# Reading a nanobody interface on (S)-hydroxynitrile lyase

The starting design was a 119-residue nanobody (VHH) modelled against an exposed stretch of strand and loop on a flowering-plant (S)-hydroxynitrile lyase. Every structure here was computed, so each effect on binding is a prediction rather than a measurement.

Target: MCSRSPNPEAQKKHFVLVHGAGHGAWCWYKLSALLTSAGHNVTALDLAASGDNPKQINQVHCFADYVEPLIEFMESLPPDERVILVGHSMGGAGISIAMERFPEKISAAVFATALMPGPAISYLTIFEEVSSRLEFMDSQYRFDKGLNNPPTSAIFGPQRMTSVFYQLSPPEDLALALSSLRFFPLFDEEIKLTKEKYGSVPRVYIVCDQDLTIGEDVQRWMIKENPPHEVKMINGSDHMLMFSKPQEFFSTLQEISDQYS

Starting nanobody: QVQLVESGGGLVQAGGSLRLSCAASGITFSIQAMGWYRQAPGKERELVAGIETYDGTPYYADSVKGRFTISRDNAKNTVYLQMNSLKPEDTAVYYCAARVIIRGLERYWGQGTQVTVSS

Numbering is sequential along each chain, not by an antibody scheme. The nanobody's Gln32 and Ala33 in CDR1, with Arg99, Ile101 and Leu105 in CDR3, covered a largely hydrophobic patch formed by the target's Phe136, Tyr141, Phe143, Leu147 and Pro151. In CDR2, Glu52 and Asp55 formed salt bridges with target Arg142, while Tyr54 lay against target Gln140 and Phe183. Framework residues Tyr37 and Leu47 reached the target's Asn148 and Leu147, respectively.

## 1. D55K/Y59F

D55K/Y59F was a poorer predicted binder than the starting design. Asp55 had paired with target Arg142, and Tyr59 had rested against target Gly146. The variant could not be docked reliably. Placing lysine beside an arginine was the likelier problem, though the substitutions were not separated.

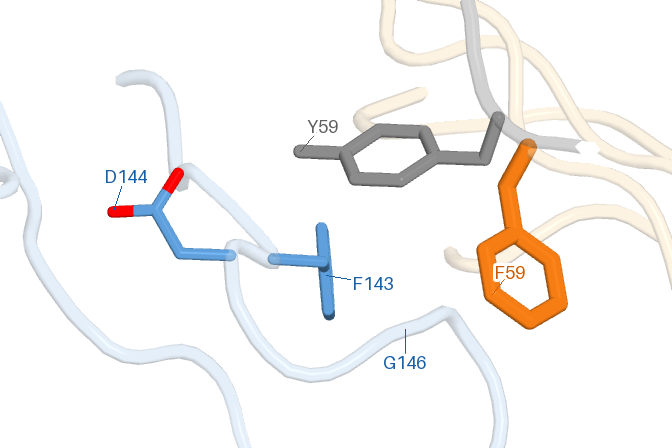
Y59F near target Phe143, Asp144 and Gly146, with the old side chain gray, the new one orange and target residues blue. Here and below, any dashes link polar atoms that lie close in one sampled model; the text follows the consensus of the predictions, so the two can differ.

## 2. L105F

L105F also scored below the starting design. Leu105 had nestled among target Tyr141, Phe143 and Pro151, but with phenylalanine the modelled placement became uncertain. A larger, rigid ring may have fitted this spot badly despite being hydrophobic.

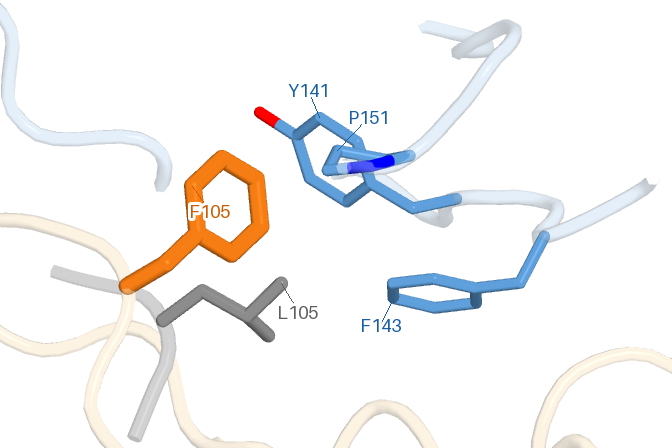
L105F beside target Tyr141, Phe143 and Pro151.

## 3. R99L

R99L gave a predicted gain and became the running best. Arg99 had leaned on target Phe143 and hydrogen-bonded to the backbone of Leu147. Leucine gave up that bond and made nonpolar contact with both residues. Nearby, the binder's Glu52 gained contact with Phe143 as Ala33 lost it. Removing a charge from such greasy surroundings probably outweighed the missing hydrogen bond.

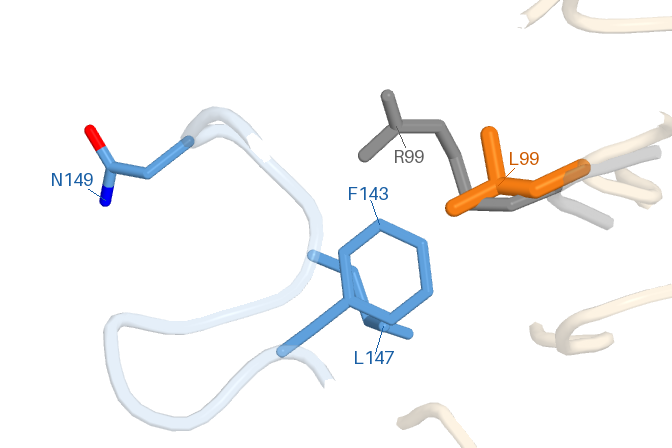
R99L with target Phe143, Leu147 and Asn149.

## 4. T53V/L99D

T53V/L99D brought a large predicted loss against the R99L design. Thr53 had touched target Gln140, and Leu99 had sat between target Phe143 and Leu147. No dependable binding geometry emerged. Burying aspartate there would be costly, which fits the preference for leucine over arginine, but T53V may have contributed.

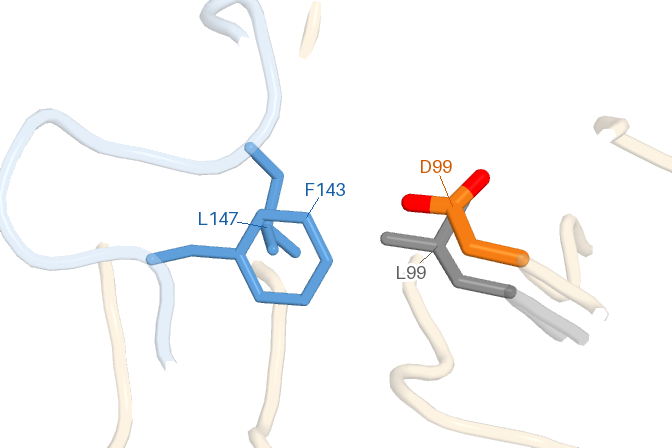
L99D next to target Phe143 and Leu147.

## 5. Q32L

Q32L scored below the running best. Gln32 had lain along target Gln140, Tyr141 and Phe143 while hydrogen-bonding to the backbone of Ser139 and Tyr141. Leucine kept the aromatic contacts but could not make those bonds. The binder's Asp55 also lost its salt bridge, and a new one between Arg103 and target Glu135 did not rescue the design. Position 32 seemed to need a hydrogen-bonding tip.

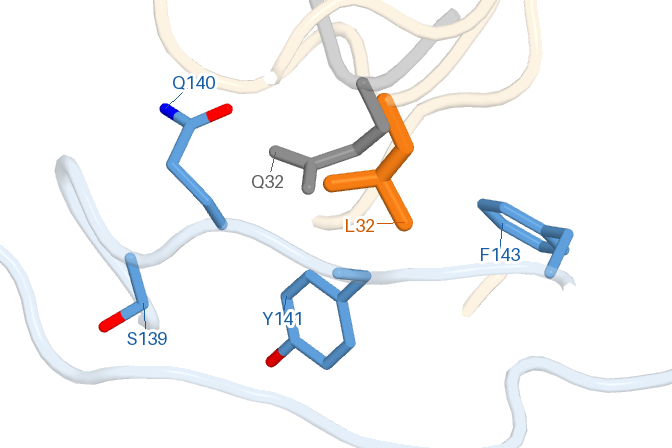
Q32L alongside target Ser139, Gln140, Tyr141 and Phe143.

## 6. T53H/L105R

With T53H/L105R, predicted binding fell below the running best. His53 retained threonine's contact with target Gln140. Arg105 traded leucine's contact with target Phe143 for a hydrogen bond to the Leu147 backbone, and the binder's Leu99 came away from Leu147. Although Ile102 gained a main-chain bond to target Phe136, the weakened hydrophobic packing may have mattered more. Neither substitution was tested alone.

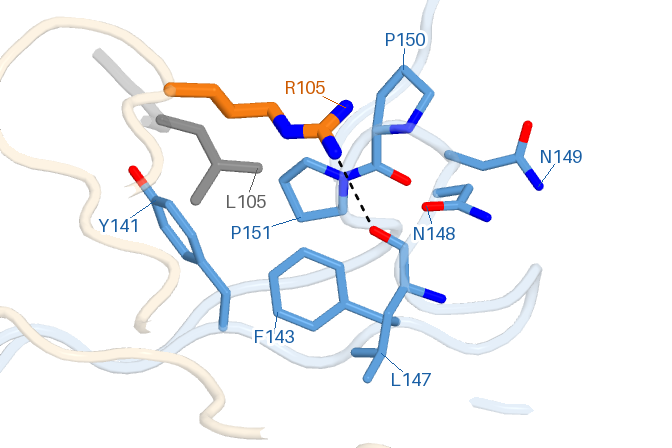
L105R among target Tyr141, Phe143, Leu147, Asn148, Asn149, Pro150 and Pro151.

## 7. A33G/Y54F

A33G/Y54F was a poorer predicted binder than the running best. Glycine removed the methyl group that had touched target Leu147. Phe54 stayed against target Gln140 and Phe183, but exchanged tyrosine's contact with Ile155 for one with Arg142. Either small deletion could have loosened the fit, and glycine may also have made CDR1 more flexible.

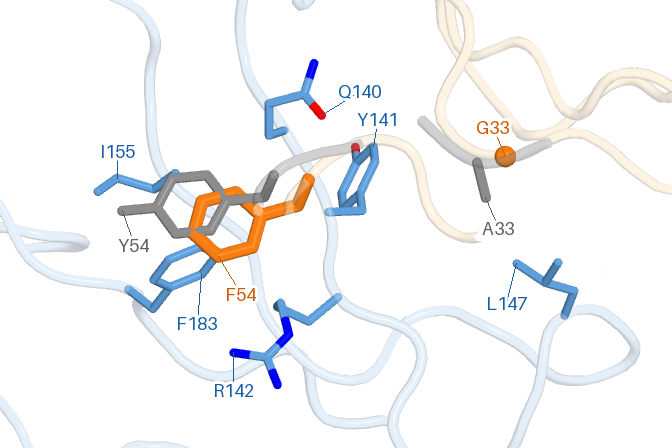
Y54F and A33G with target Gln140, Tyr141, Arg142, Leu147, Ile155 and Phe183.

## 8. E52Y

E52Y scored far below the running best. Glu52 had formed a salt bridge with target Arg142, touched Phe143 and hydrogen-bonded to its backbone. With tyrosine, the complex had no trustworthy arrangement. Glutamate's nearness to target Asp144 might have looked like a flaw, but its favorable interactions apparently outweighed that repulsion, and the bulky ring may also have crowded the site.

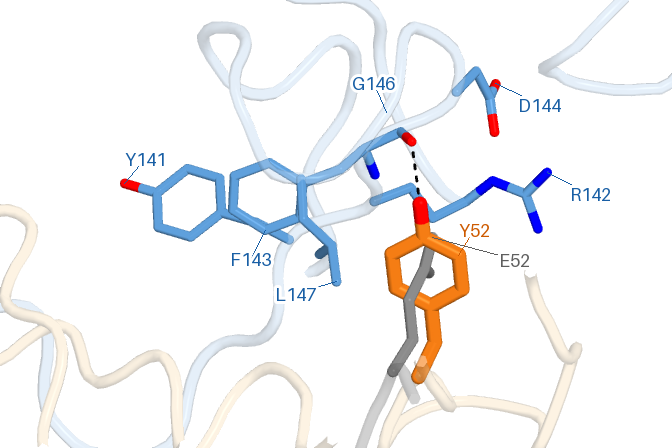
E52Y near target Tyr141, Arg142, Phe143, Asp144, Gly146 and Leu147.

## 9. D55G/R103Q

D55G/R103Q produced a predicted loss against the running best. Asp55 had paired with target Arg142, whereas Arg103 had only grazed target Ser132 and Leu134. Neither replacement held a persistent contact, and the binder's Tyr54 slipped off target Phe183. Losing the salt bridge was the more plausible cause, consistent with variant 1, although both variants carried a second substitution.

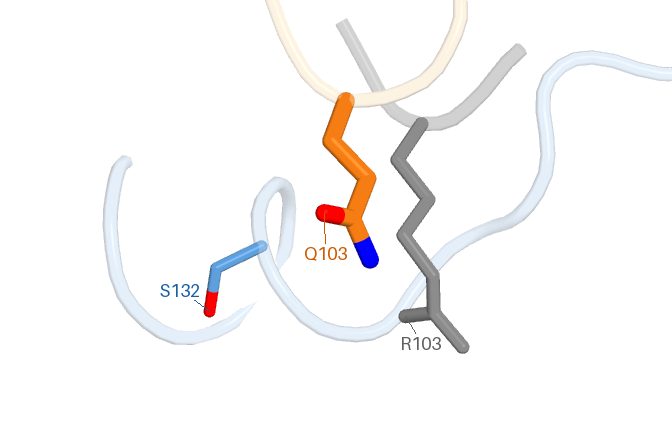
R103Q near target Ser132.

## 10. I102V/G104K

I102V/G104K delivered a large predicted gain and joined R99L in the running best. Ile102 had just brushed target Glu135 and Phe136. The smaller valine settled against Glu135, and its backbone hydrogen-bonded to that of Phe136. The binder's Gln32, Arg103 and Leu105 also gained contacts with target Phe136, Glu135 and Pro151, respectively.

Position 104 had no lasting target contact as either glycine or lysine. Even so, replacing a flexible glycine can reshape a loop, so the apparently better seating of CDR3 could have come from either substitution or both.

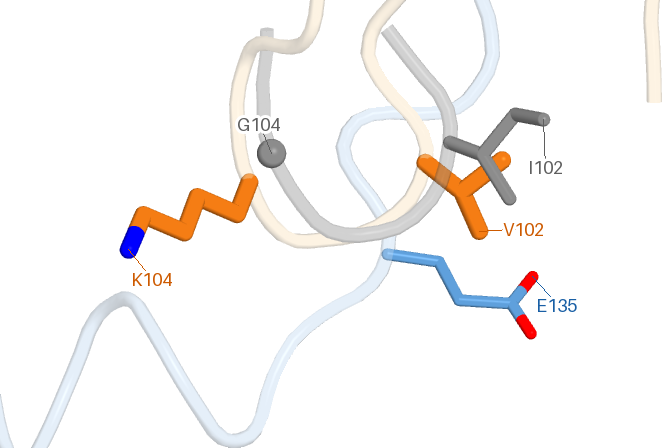
I102V and G104K near target Glu135.

## 11. I51L

I51L left predicted binding about level with the new running best and was not kept. Both isomers only skimmed target Leu147. The binder's Leu99 lost contact with that residue, but without an evident overall cost.

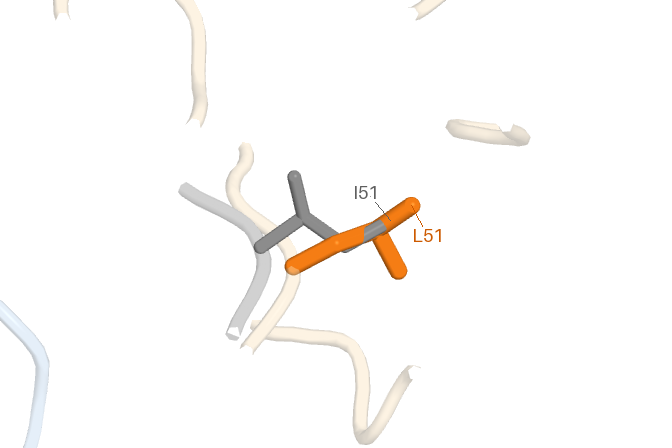
I51L, with no target residue close enough to be drawn.

## 12. M34V/I101A

M34V/I101A was a better predicted binder than the running best, and both substitutions were carried forward. Position 34 remained marginal to target Leu147, and Ala101 kept isoleucine's contacts with target Phe136 and Tyr141. The binder's Val102 actually lost its contact with Glu135, so the contacts did not explain the gain. Smaller side chains may have relieved crowding at the interface or within the nanobody.

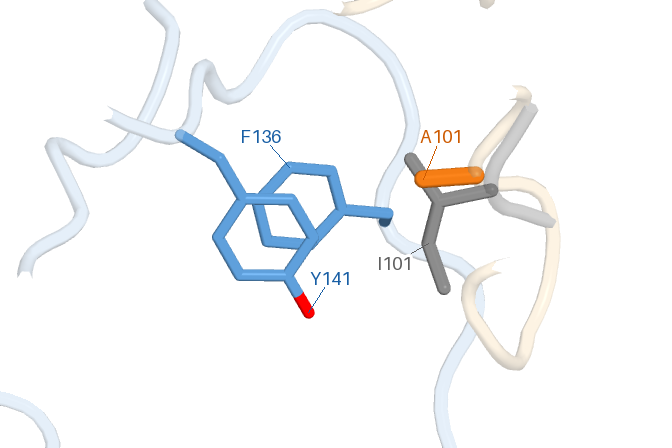
I101A against target Phe136 and Tyr141.

## 13. T53S/L105Q

T53S/L105Q scored far below the updated running best. Serine, like threonine, made only slight contact with target Gln140. Gln105 stayed beside target Tyr141 and Pro151 but lost Phe143, while the binder's Gln32 lost Phe136. New contacts from Phe29 to target Met137 and Asp138, and an Arg103 salt bridge to target Glu135, were not enough. A polar amide in leucine's hydrophobic seat was the likelier cause, though it was not isolated.

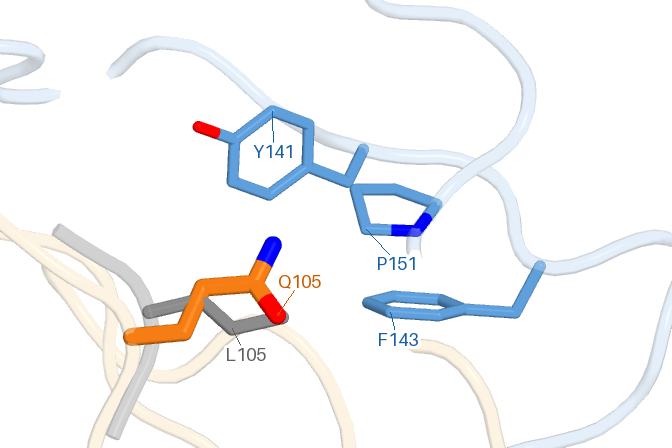
L105Q with target Tyr141, Phe143 and Pro151.

## 14. Q32K/Y59F

Q32K/Y59F made no clear predicted difference, so the running best stood. Lys32 kept glutamine's contacts with target Phe136 and Tyr141 and its bond to the Ser139 backbone. It left Phe143 and moved its Tyr141 backbone bond to Met137. Unlike leucine, lysine could still donate hydrogen bonds, which may explain the tolerance. Position 59 had no stable target contact with either ring, adding to the suspicion that D55K had hurt variant 1.

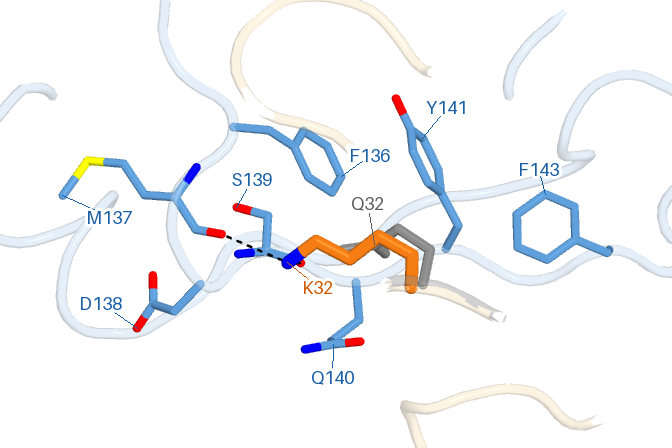
Q32K beside target Phe136, Met137, Asp138, Ser139, Gln140, Tyr141 and Phe143.

## The resulting design

The best design overall was variant 12, carrying M34V/R99L/I101A/I102V/G104K. It was a far better predicted binder than the start, with a confidently modelled interface.

Final nanobody: QVQLVESGGGLVQAGGSLRLSCAASGITFSIQAVGWYRQAPGKERELVAGIETYDGTPYYADSVKGRFTISRDNAKNTVYLQMNSLKPEDTAVYYCAALVAVRKLERYWGQGTQVTVSS

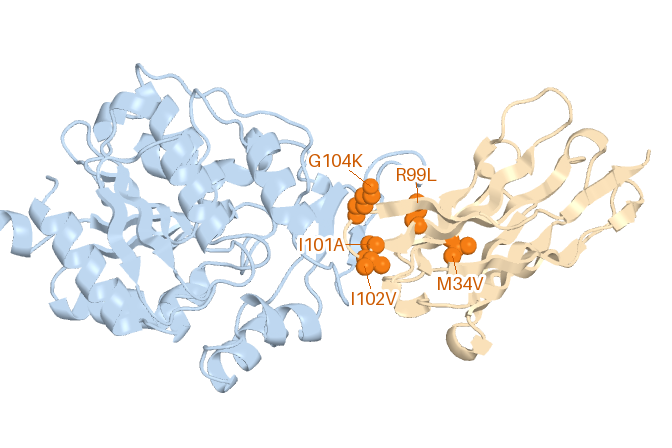
The final complex, with the target pale blue, the binder pale orange and side chains that differ from the start as orange spheres.

## What this target wants

The predictions favored aliphatic side chains over the target's Tyr141, Phe143, Leu147 and Pro151, especially leucine at binder positions 99 and 105. Designs with a charge at either position, or phenylalanine or glutamine at 105, fared worse. Around target Arg142 they favored acids: Glu52 most clearly, and probably Asp55. Position 32 suited a long hydrogen-bond donor able to reach the backbone around target Ser139, rather than leucine.

Near target Phe136, the favored CDR3 combined compact Ala101 and Val102 with Lys104 and made a main-chain hydrogen bond, though individual contributions remained unresolved. Ala33 and Tyr54 looked worth retaining, while positions 51 and 59 tolerated conservative changes. Above all, the predictions argued against giving up central hydrophobic packing or the Arg142 salt bridges for extra contacts at the rim.